A surface made largely of alanine, proline and leucine offers few side chains for hydrogen bonding, and any charges scattered across it must be paired or left in water. That is the problem at this site on a bacterial D-ribose-binding periplasmic protein, where helices and loops set nonpolar groups beside lysine, arginine and glutamate. The structures and outcomes here are computed rather than measured, so every effect on binding is an untested prediction.

Target sequence: MKRKIHLATAVVALAGLMAGAGGCGGDGKAKDDRPVIGVSLLNLSNEFIVMLKKAMEDKAAELNVRLIVTDAQRSAGRQIEQVERFIAQGVSAIIVNPCEVEASSPAVAKALAAGVPVVNVNSETRAAPTAFVGSRDEESARLAMEYIAQRLGGKGNVLMMQGFLGQAAQLKRDAGAREVLKNTPGLALLAEQSAKWDRGEALSLMENWIQSHGDKVQAVFCQNDEMAMGAVIALEQARRKDKVIVAGVDAIADALQAVRDGRLDATVFQDARGQGGGAVEAAVKLIRKQPCDKETFIPFQLVTKENVDKFLKR

Starting minibinder, 70 residues: MSSVEYFEPHLYERGDYVVVVFGYNKEKDTYHVVIYDKSKKKFVAEEELTKEEVKELLKDFKNLDGRDLF

Predicted complex (target, then binder):
């Protein structure tokens, strides 16, 4: 206890021993003086995050800024280290696509301590960033579940495949789905389980559910399209897809094609261009000391066979 | 699951040091604190401190945000 206080006091006292600022000599060469934005992404093995990265790169080219992009590989610890490195490199702003609401929060706090603007994209942290650009994830699940409710006439058994437990998107999509179930008393949540955003795990889980629940299943809500595609494959292999409504989220290329072909009933478009472009635009505004909204929300859109062609042109 | 409550960070400055207080752990009754040295461009401490320890740390620091922590 006293040792911790003594340590903090000793740190401040050592600052008083520093000599004056060093001089410097310029080398006379013109420098690339474009602002540099450090970007720490959740996981580049995820197709949506790859689309998010491309959207950021396109906007950065448009606004004439440089990006340094790193992959946190779902590690909040690695993400904190990446942000520390950006700070040490002297980047003008940082964009964080958080790995976890709680465990990624120190990355935001450290950027703020160093006086570096920090933008959260796609997902939130509990420690408030300088700005947030994303979508309301509960809206995605609401749109998917409302579609399921409509297709079932308000009555039937629904299964839910959860993403990685504890991630912001999983928590919010769970809440959005449960809100629809609460408001639609004829729908019953028959079972739910995590398939960790993974197509292979979702395929195996759906195989197990076909065995254990059989003809009781009318619909499956999957919190993302990778899992939805796994569920579709399992149902097709069991010759049951024509009896079960499947809805996903993200509108990845594979899922859009499946919607067009009638293999997937619905997905929900998450606008990677709006989120990624918006995050870079926010970072540039903050670098230039221009007015910047603290929060920007990009809407989701339901995708069915009726409207899928306008999403396939991308 | 989490007993830690993160909040909008509170920033304090003394010379080249910036202190940020950004979370509270209910189970330990401690605050999450980082200290940044602007002159060295390095983090010099990352601690979980009691309320009394935070008050002692901050007694000579200027509040940058005008928001009181307590």
């Amino acid at each position: 206890m006293k040792r911790k206080i003594h340590l903090a006091t000793a740190v401040v006292a050592l600052a008083g021993l520093m000599a004056g600022a060093g001089g410097c000599g310029g080398d006379g060469k013109a420098k690339d003086d474009r602002p540099v934005i450090g970007v720490s992404l959740l996981n580049l093995s995820n197709e949506f995050i790859v689309m998010l990265k491309k959207a950021m790169e396109d906007k950065a080219a448009e606004l004439n800024v440089r990006l340094i992009v790193t992959d946190a590989q779902r590690s909040a610890g690695r993400q904190i280290e990446q942000v520390e490195r950006f700070i040490a490199q002297g980047v003008s702003a940082i964009i964080v696509n958080p790995c976890e609401v709680e465990a990624s929060s120190p990355a935001v706090a450290k950027a703020l301590a160093a006086g570096v603007p920090v933008v959260n994209v796609n997902s939130e942290t509990r420690a408030a960033p300088t700005a947030f650009v994303g979508s309301r994830d509960e809206e995605s699940a609401r749109l998917a579940m409302e579609y399921i409710a409509q297709r079932l006439g308000g009555k039937g058994n629904v299964l839910m495949m959860q993403g990685f437990l504890g991630q912001a998107a999983q928590l919010k999509r769970d809440a959005g789905a449960r809100e629809v179930l609460k408001n639609t008393p004829g729908l019953a949540l028959l079972a739910e389980q995590s398939a960790k955003w993974d197509r292979g795990e979702a395929l195996s889980l759906m195989e197990n559910w076909i065995q254990s629940h059989g003809d009781k299943v009318q619909a499956v809500f999957c919190q993302n399209d990778e899992m939805a595609m796994g569920a579709v494959i399992a149902l097709e292999q069991a010759r049951r897809k024509d009896k079960v409504i499947v809805a996903g989220v993200d509108a990845i290329a594979d899922a859009l094609q499946a919607v067009r072909d009638g293999r997937l009933d619905a997905t929900v478009f998450q606008d990677a261009r709006g989120q990624g472009g918006g995050a870079v635009e926010a970072a540039v505004k903050l670098i230039r000391k221009q007015p910047c909204d603290k929060e920007t929300f990009i809407p989701f859109q339901l995708v069915t066979k009726e409207n899928v062609d306008k999403f396939l042109k991308r | 699951m989490s007993s830690v409550e993160y909040f909008e960070p509170h920033l304090y400055e003394r010379g080249d040091y910036v202190v940020v207080v950004f979370g509270y752990n209910k189970e330990k009754d401690t605050y999450h604190v980082v200290i940044y040295d602007k002159s060295k461009k390095k983090f010099v401490a990352e601690e979980e401190l009691t309320k009394e320890e935070v008050k002692e740390l901050l007694k000579d620091f200027k509040n940058l945000d005008g928001r009181d922590l307590f």

Each step alters the binder and is compared with the baseline, the best design up to that point.

Step 1 makes the substitution V34F in strand 4, where the valine rests against target K110. The calculation favors it, and F34 enters the baseline. The ring reaches target P106 and A109 as well as K110, the binder shifts, and binder F43 gains contact with target A113. A larger nonpolar side chain probably covers this helix face more fully.

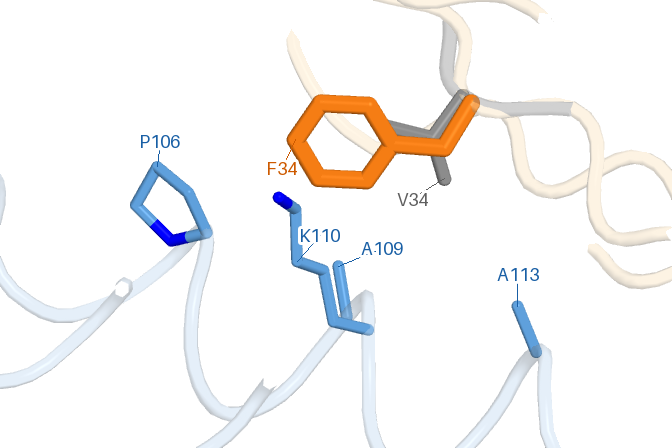
V34F with target P106, A109, K110 and A113, showing the old side chain in gray, the new one in orange and target residues in blue. In every panel, a dashed line is a polar contact in that particular model; the description keeps to bonds found in a majority of the models.

Step 2, F43V, replaces a strand 5 ring that lies against target E84, I87, K110 and A113. The variant is predicted to bind far worse and is dropped. The model finds no reliable placement for the binder, suggesting that valine is too short to span this patch.

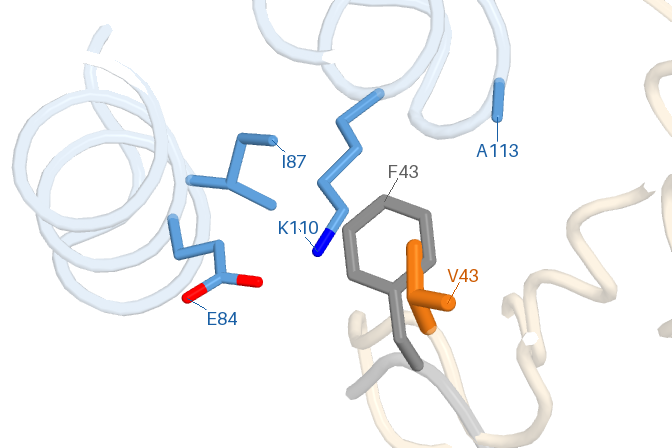
F43V beside target E84, I87, K110 and A113.

In step 3, F7I changes a loop residue that only grazes target R126 and A127. The predicted effect is negative, so F7 stays. Isoleucine brushes A127 alone, and elsewhere binder E46 loses its salt bridge to target K110, along with its close approach to the like-charged target E84. The faint local contacts offer little explanation.

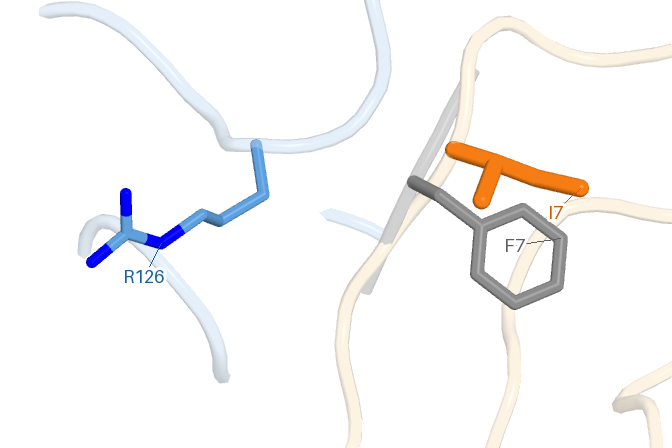
F7I near target R126.

Step 4 combines F34Y, E53L and E56R. Binder F34 covers target P106, A109 and K110, while in the binder's helix E53 skims target I5 and E56 has no lasting partner. The set is computed to be unfavorable and is discarded. Y34 keeps P106 and K110 but loses A109, neither new helix residue holds a contact, and binder Y17 picks up target L17. The added hydroxyl may suit a nonpolar patch poorly, but no single substitution can be blamed.

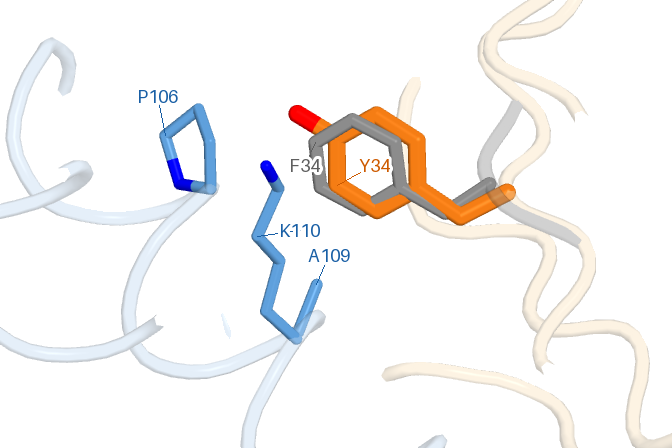
F34Y with target P106, A109 and K110.

Step 5 tries F43N, at the ring that contacts target E84, I87, K110 and A113. It is strongly disfavored by the calculation, and F43 remains. As with valine, no dependable bound arrangement emerges. Since both a polar and a nonpolar replacement do this, the breadth of the ring is probably what matters.

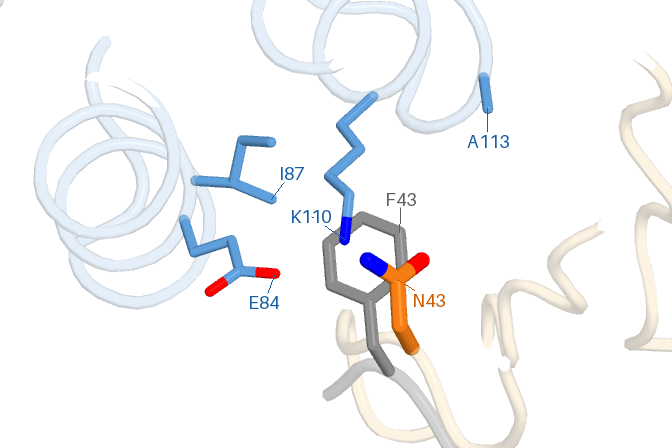
F43N beside target E84, I87, K110 and A113.

With F34M, step 6 exchanges the ring over target P106, A109 and K110 for a thioether chain. This design is predicted to bind worse and is set aside. Methionine retains A109 and K110 but not P106. Binder F43 also leaves target I87, and binder E46 parts from target K110 and E84. A flexible chain may brace the neighboring contacts less well than a ring.

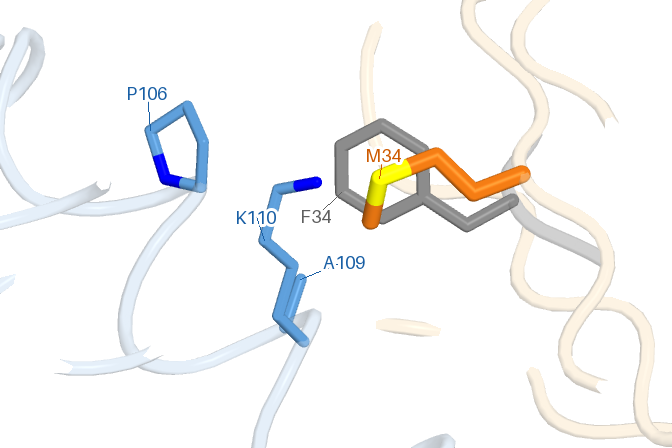
F34M with target P106, A109 and K110.

Step 7 introduces E8N in a loop, where the glutamate leans on target A128. The predicted effect is positive, and N8 joins the baseline. Asparagine preserves that contact and adds a hydrogen bond to the A128 backbone, the likely source of the gain. Its amide can both donate and accept hydrogen bonds, whereas a carboxylate only accepts them.

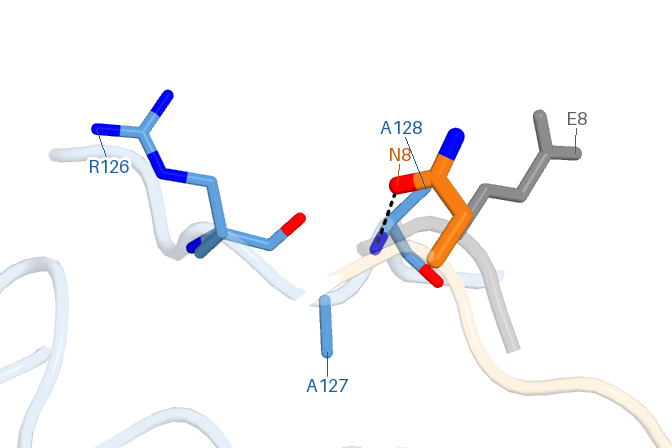
E8N next to target R126, A127 and A128.

Step 8, D68V, alters a loop residue with no persistent target contact. Predicted binding is essentially unchanged, and D68 is retained. Valine finds no partner either, which probably explains why removing the charge matters so little.

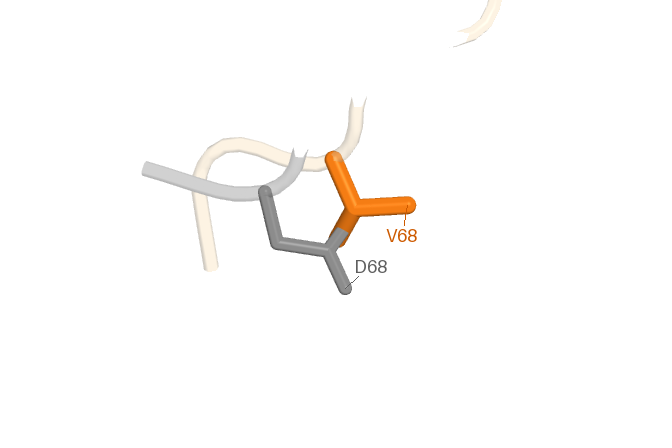
D68V, with no target residue near enough to be drawn.

In step 9, Y17V replaces a strand 3 tyrosine that touches target V11 and A15 and hydrogen bonds to the V11 backbone. The calculation has no clear preference, so Y17 stays. Valine makes no stable contact, and binder I35 also loses target V11. These interactions with the target's N-terminal helix apparently contribute little to predicted binding, despite the hydrogen bond.

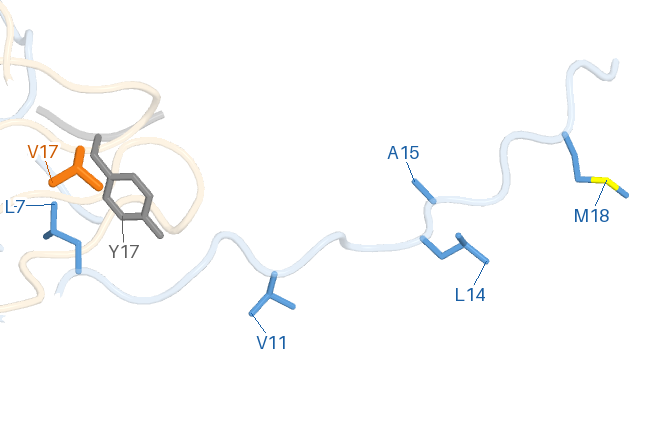
Y17V with target L7, V11, L14, A15 and M18.

Step 10, F7Y, adds a hydroxyl to the loop ring that lightly brushes target R126 and A127. It is computed to be highly unfavorable and is not kept. Tyrosine makes the same faint contacts, while binder F34 loses target A109 and binder E46 moves away from target E84. These changes do not account for so large a penalty. Given the isoleucine result, F7 may help set the shape of its loop.

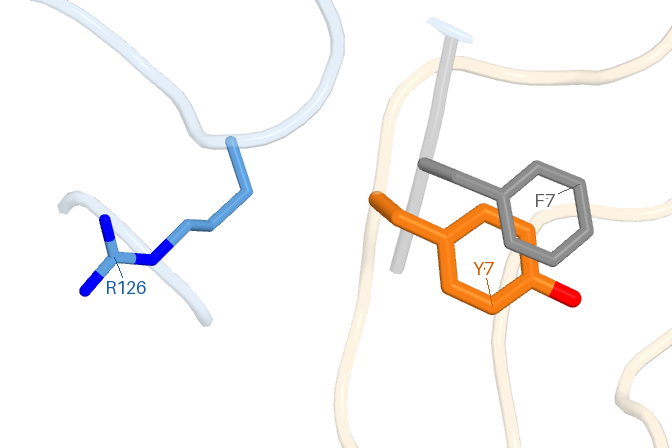
F7Y near target R126.

Step 11 brings together E5K, E13K and F22I. Neither glutamate, in strands 1 and 2, engages the target steadily, whereas F22 in strand 3 sits on target P106 and A109. The net predicted effect is about neutral, and the baseline stands. I22 holds both contacts, K5 just reaches target E102, and K13 stays unpaired. Binder P9, F34 and F43 lose target L112, P106 and A113, respectively. Gains and losses could be canceling, but they cannot be separated here.

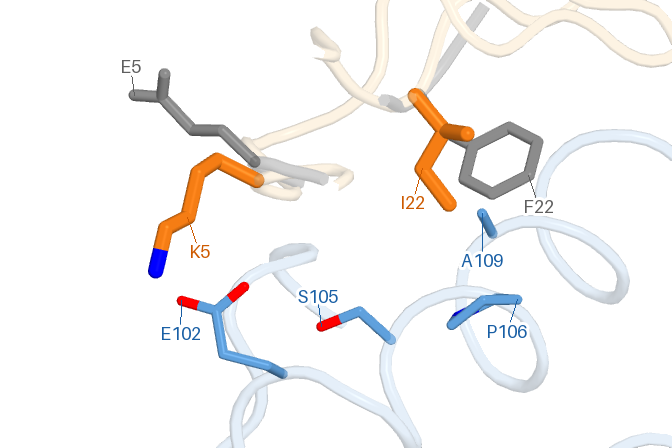
F22I and E5K with target E102, S105, P106 and A109.

Step 12 makes N8M, at the asparagine that hydrogen bonds to the backbone of target A128. The design is predicted to bind much worse, so N8 is kept. Methionine still touches A128 but lacks the hydrogen bond, and binder P9 loses target A109. As with glutamate, contact alone seems a poor substitute for a short amide that pairs with the backbone.

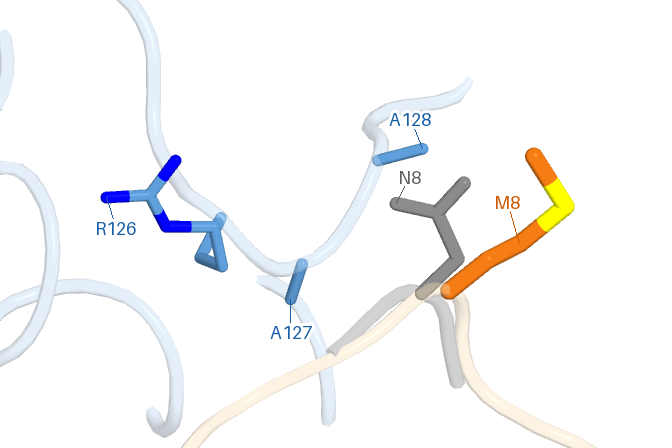
N8M next to target R126, A127 and A128.

In step 13, F34L replaces the ring that meets target P106, A109 and K110. The two designs come out about level in the calculation, and F34 remains. Leucine touches only A109 and K110, binder F61 gains target V12, and binder Y36 loses target I87. Leucine and methionine both miss P106, so that loss alone cannot explain methionine's penalty. The position may prefer a nonpolar side chain larger than valine and less flexible than methionine.

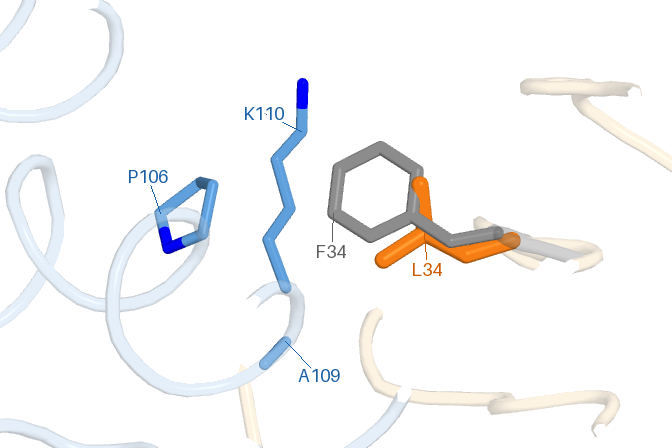
F34L with target P106, A109 and K110.

Step 14 combines V20A, F22I and H32E. In strand 3, V20 contacts target A113 and F22 contacts target P106 and A109, while H32 in strand 4 has no regular target partner. The trio is favored by the calculation, and all three pass into the baseline. A20 only skims A113, I22 keeps both contacts, and E32 remains free of the target. Binder Y17, F34 and Y36 lose target V11, A109 and A113, respectively. The contacts do not explain the gain. Smaller side chains might let the sheet settle more comfortably, but none of the three can be credited alone.

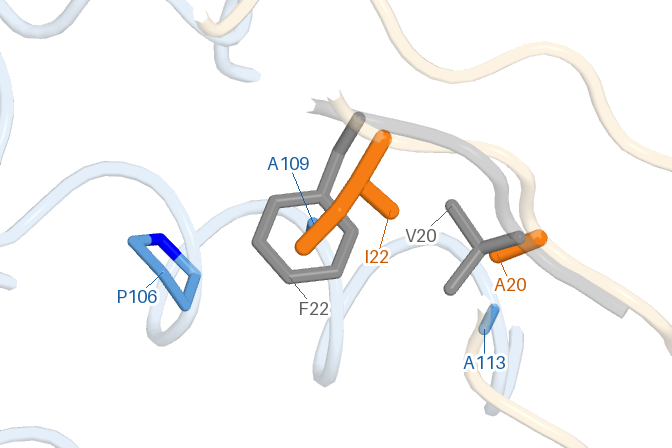
F22I and V20A with target P106, A109 and A113.

Step 15, V18F, enlarges a strand 3 residue that rests on target A113. The predicted effect is strongly negative, and V18 stays. The ring touches target A113 and A114, but the binder shifts, separating its L11 from target A113 and its Y17 from target L14. There is probably too little room for a ring without displacing the sheet.

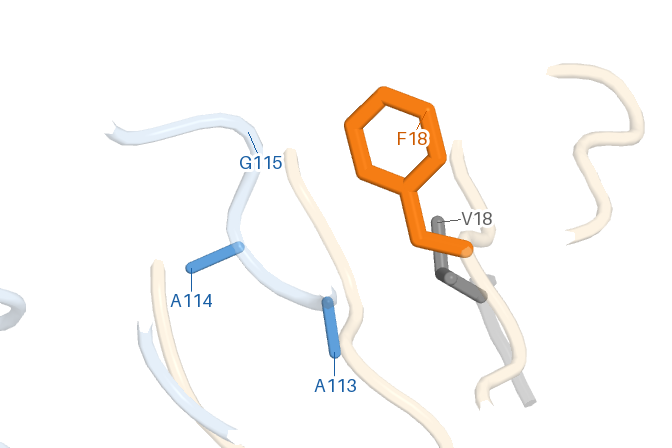
V18F beside target A113, A114 and G115.

Step 16 makes R14Y in strand 2, where the baseline's arginine has no consistent target contact. Computed binding hardly changes, and R14 is retained. Tyrosine grazes target V12 and A15, binder L57 gains target A8, and binder Y17 loses target L14. Rearranging contacts along the target's N-terminal helix again appears to matter little.

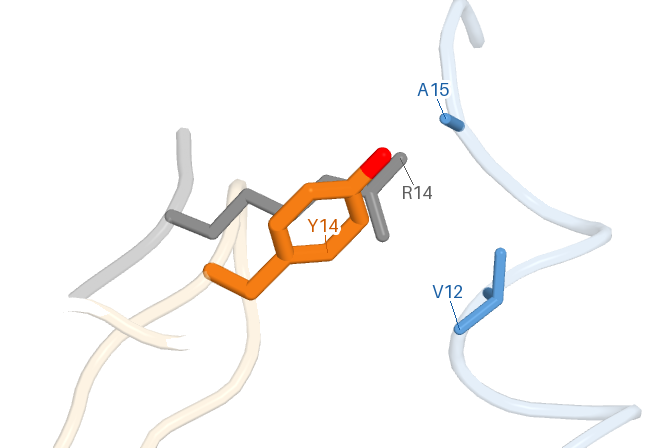
R14Y near target V12 and A15.

The best design overall comes from step 14. It carries E8N, V20A, F22I, H32E and V34F, has a confidently modeled interface, and is predicted to bind far better than the start.

Final sequence: MSSVEYFNPHLYERGDYVVAVIGYNKEKDTYEVFIYDKSKKKFVAEEELTKEEVKELLKDFKNLDGRDLF

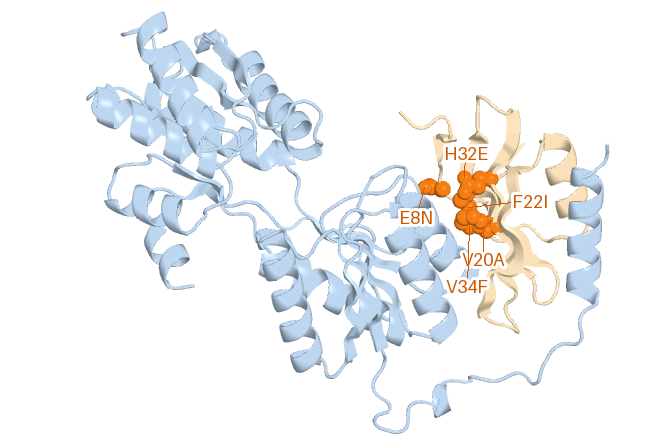
The whole final complex, with the target in pale blue, the binder in pale orange and side chains that differ from the start as orange spheres.

The predictions favor a nonpolar sheet face laid across target I87 and the helical stretch from P106 to A114. On the binder, this means a broad ring at position 43, phenylalanine or leucine at 34, and a compact side chain such as valine at 18. Alanine at 20 and isoleucine at 22 are favored as a set with glutamate at 32. In the binder's loop, the calculation prefers asparagine at 8, hydrogen bonded to the backbone of target A128, with phenylalanine beside it at 7. Binder Y6, P9, L11 and Y36 add packing, and E46 forms a salt bridge with target K110, although none of these is varied.

The changes to avoid, by the same predictions, are shrinking position 43, putting a ring at 18, using methionine at 8 or 34, and replacing F7 with isoleucine or tyrosine, however peripheral it looks. The substitutions tried at binder positions 14, 17 and 68 make little computed difference, so the fit of the central sheet and the loop hydrogen bond deserve attention first.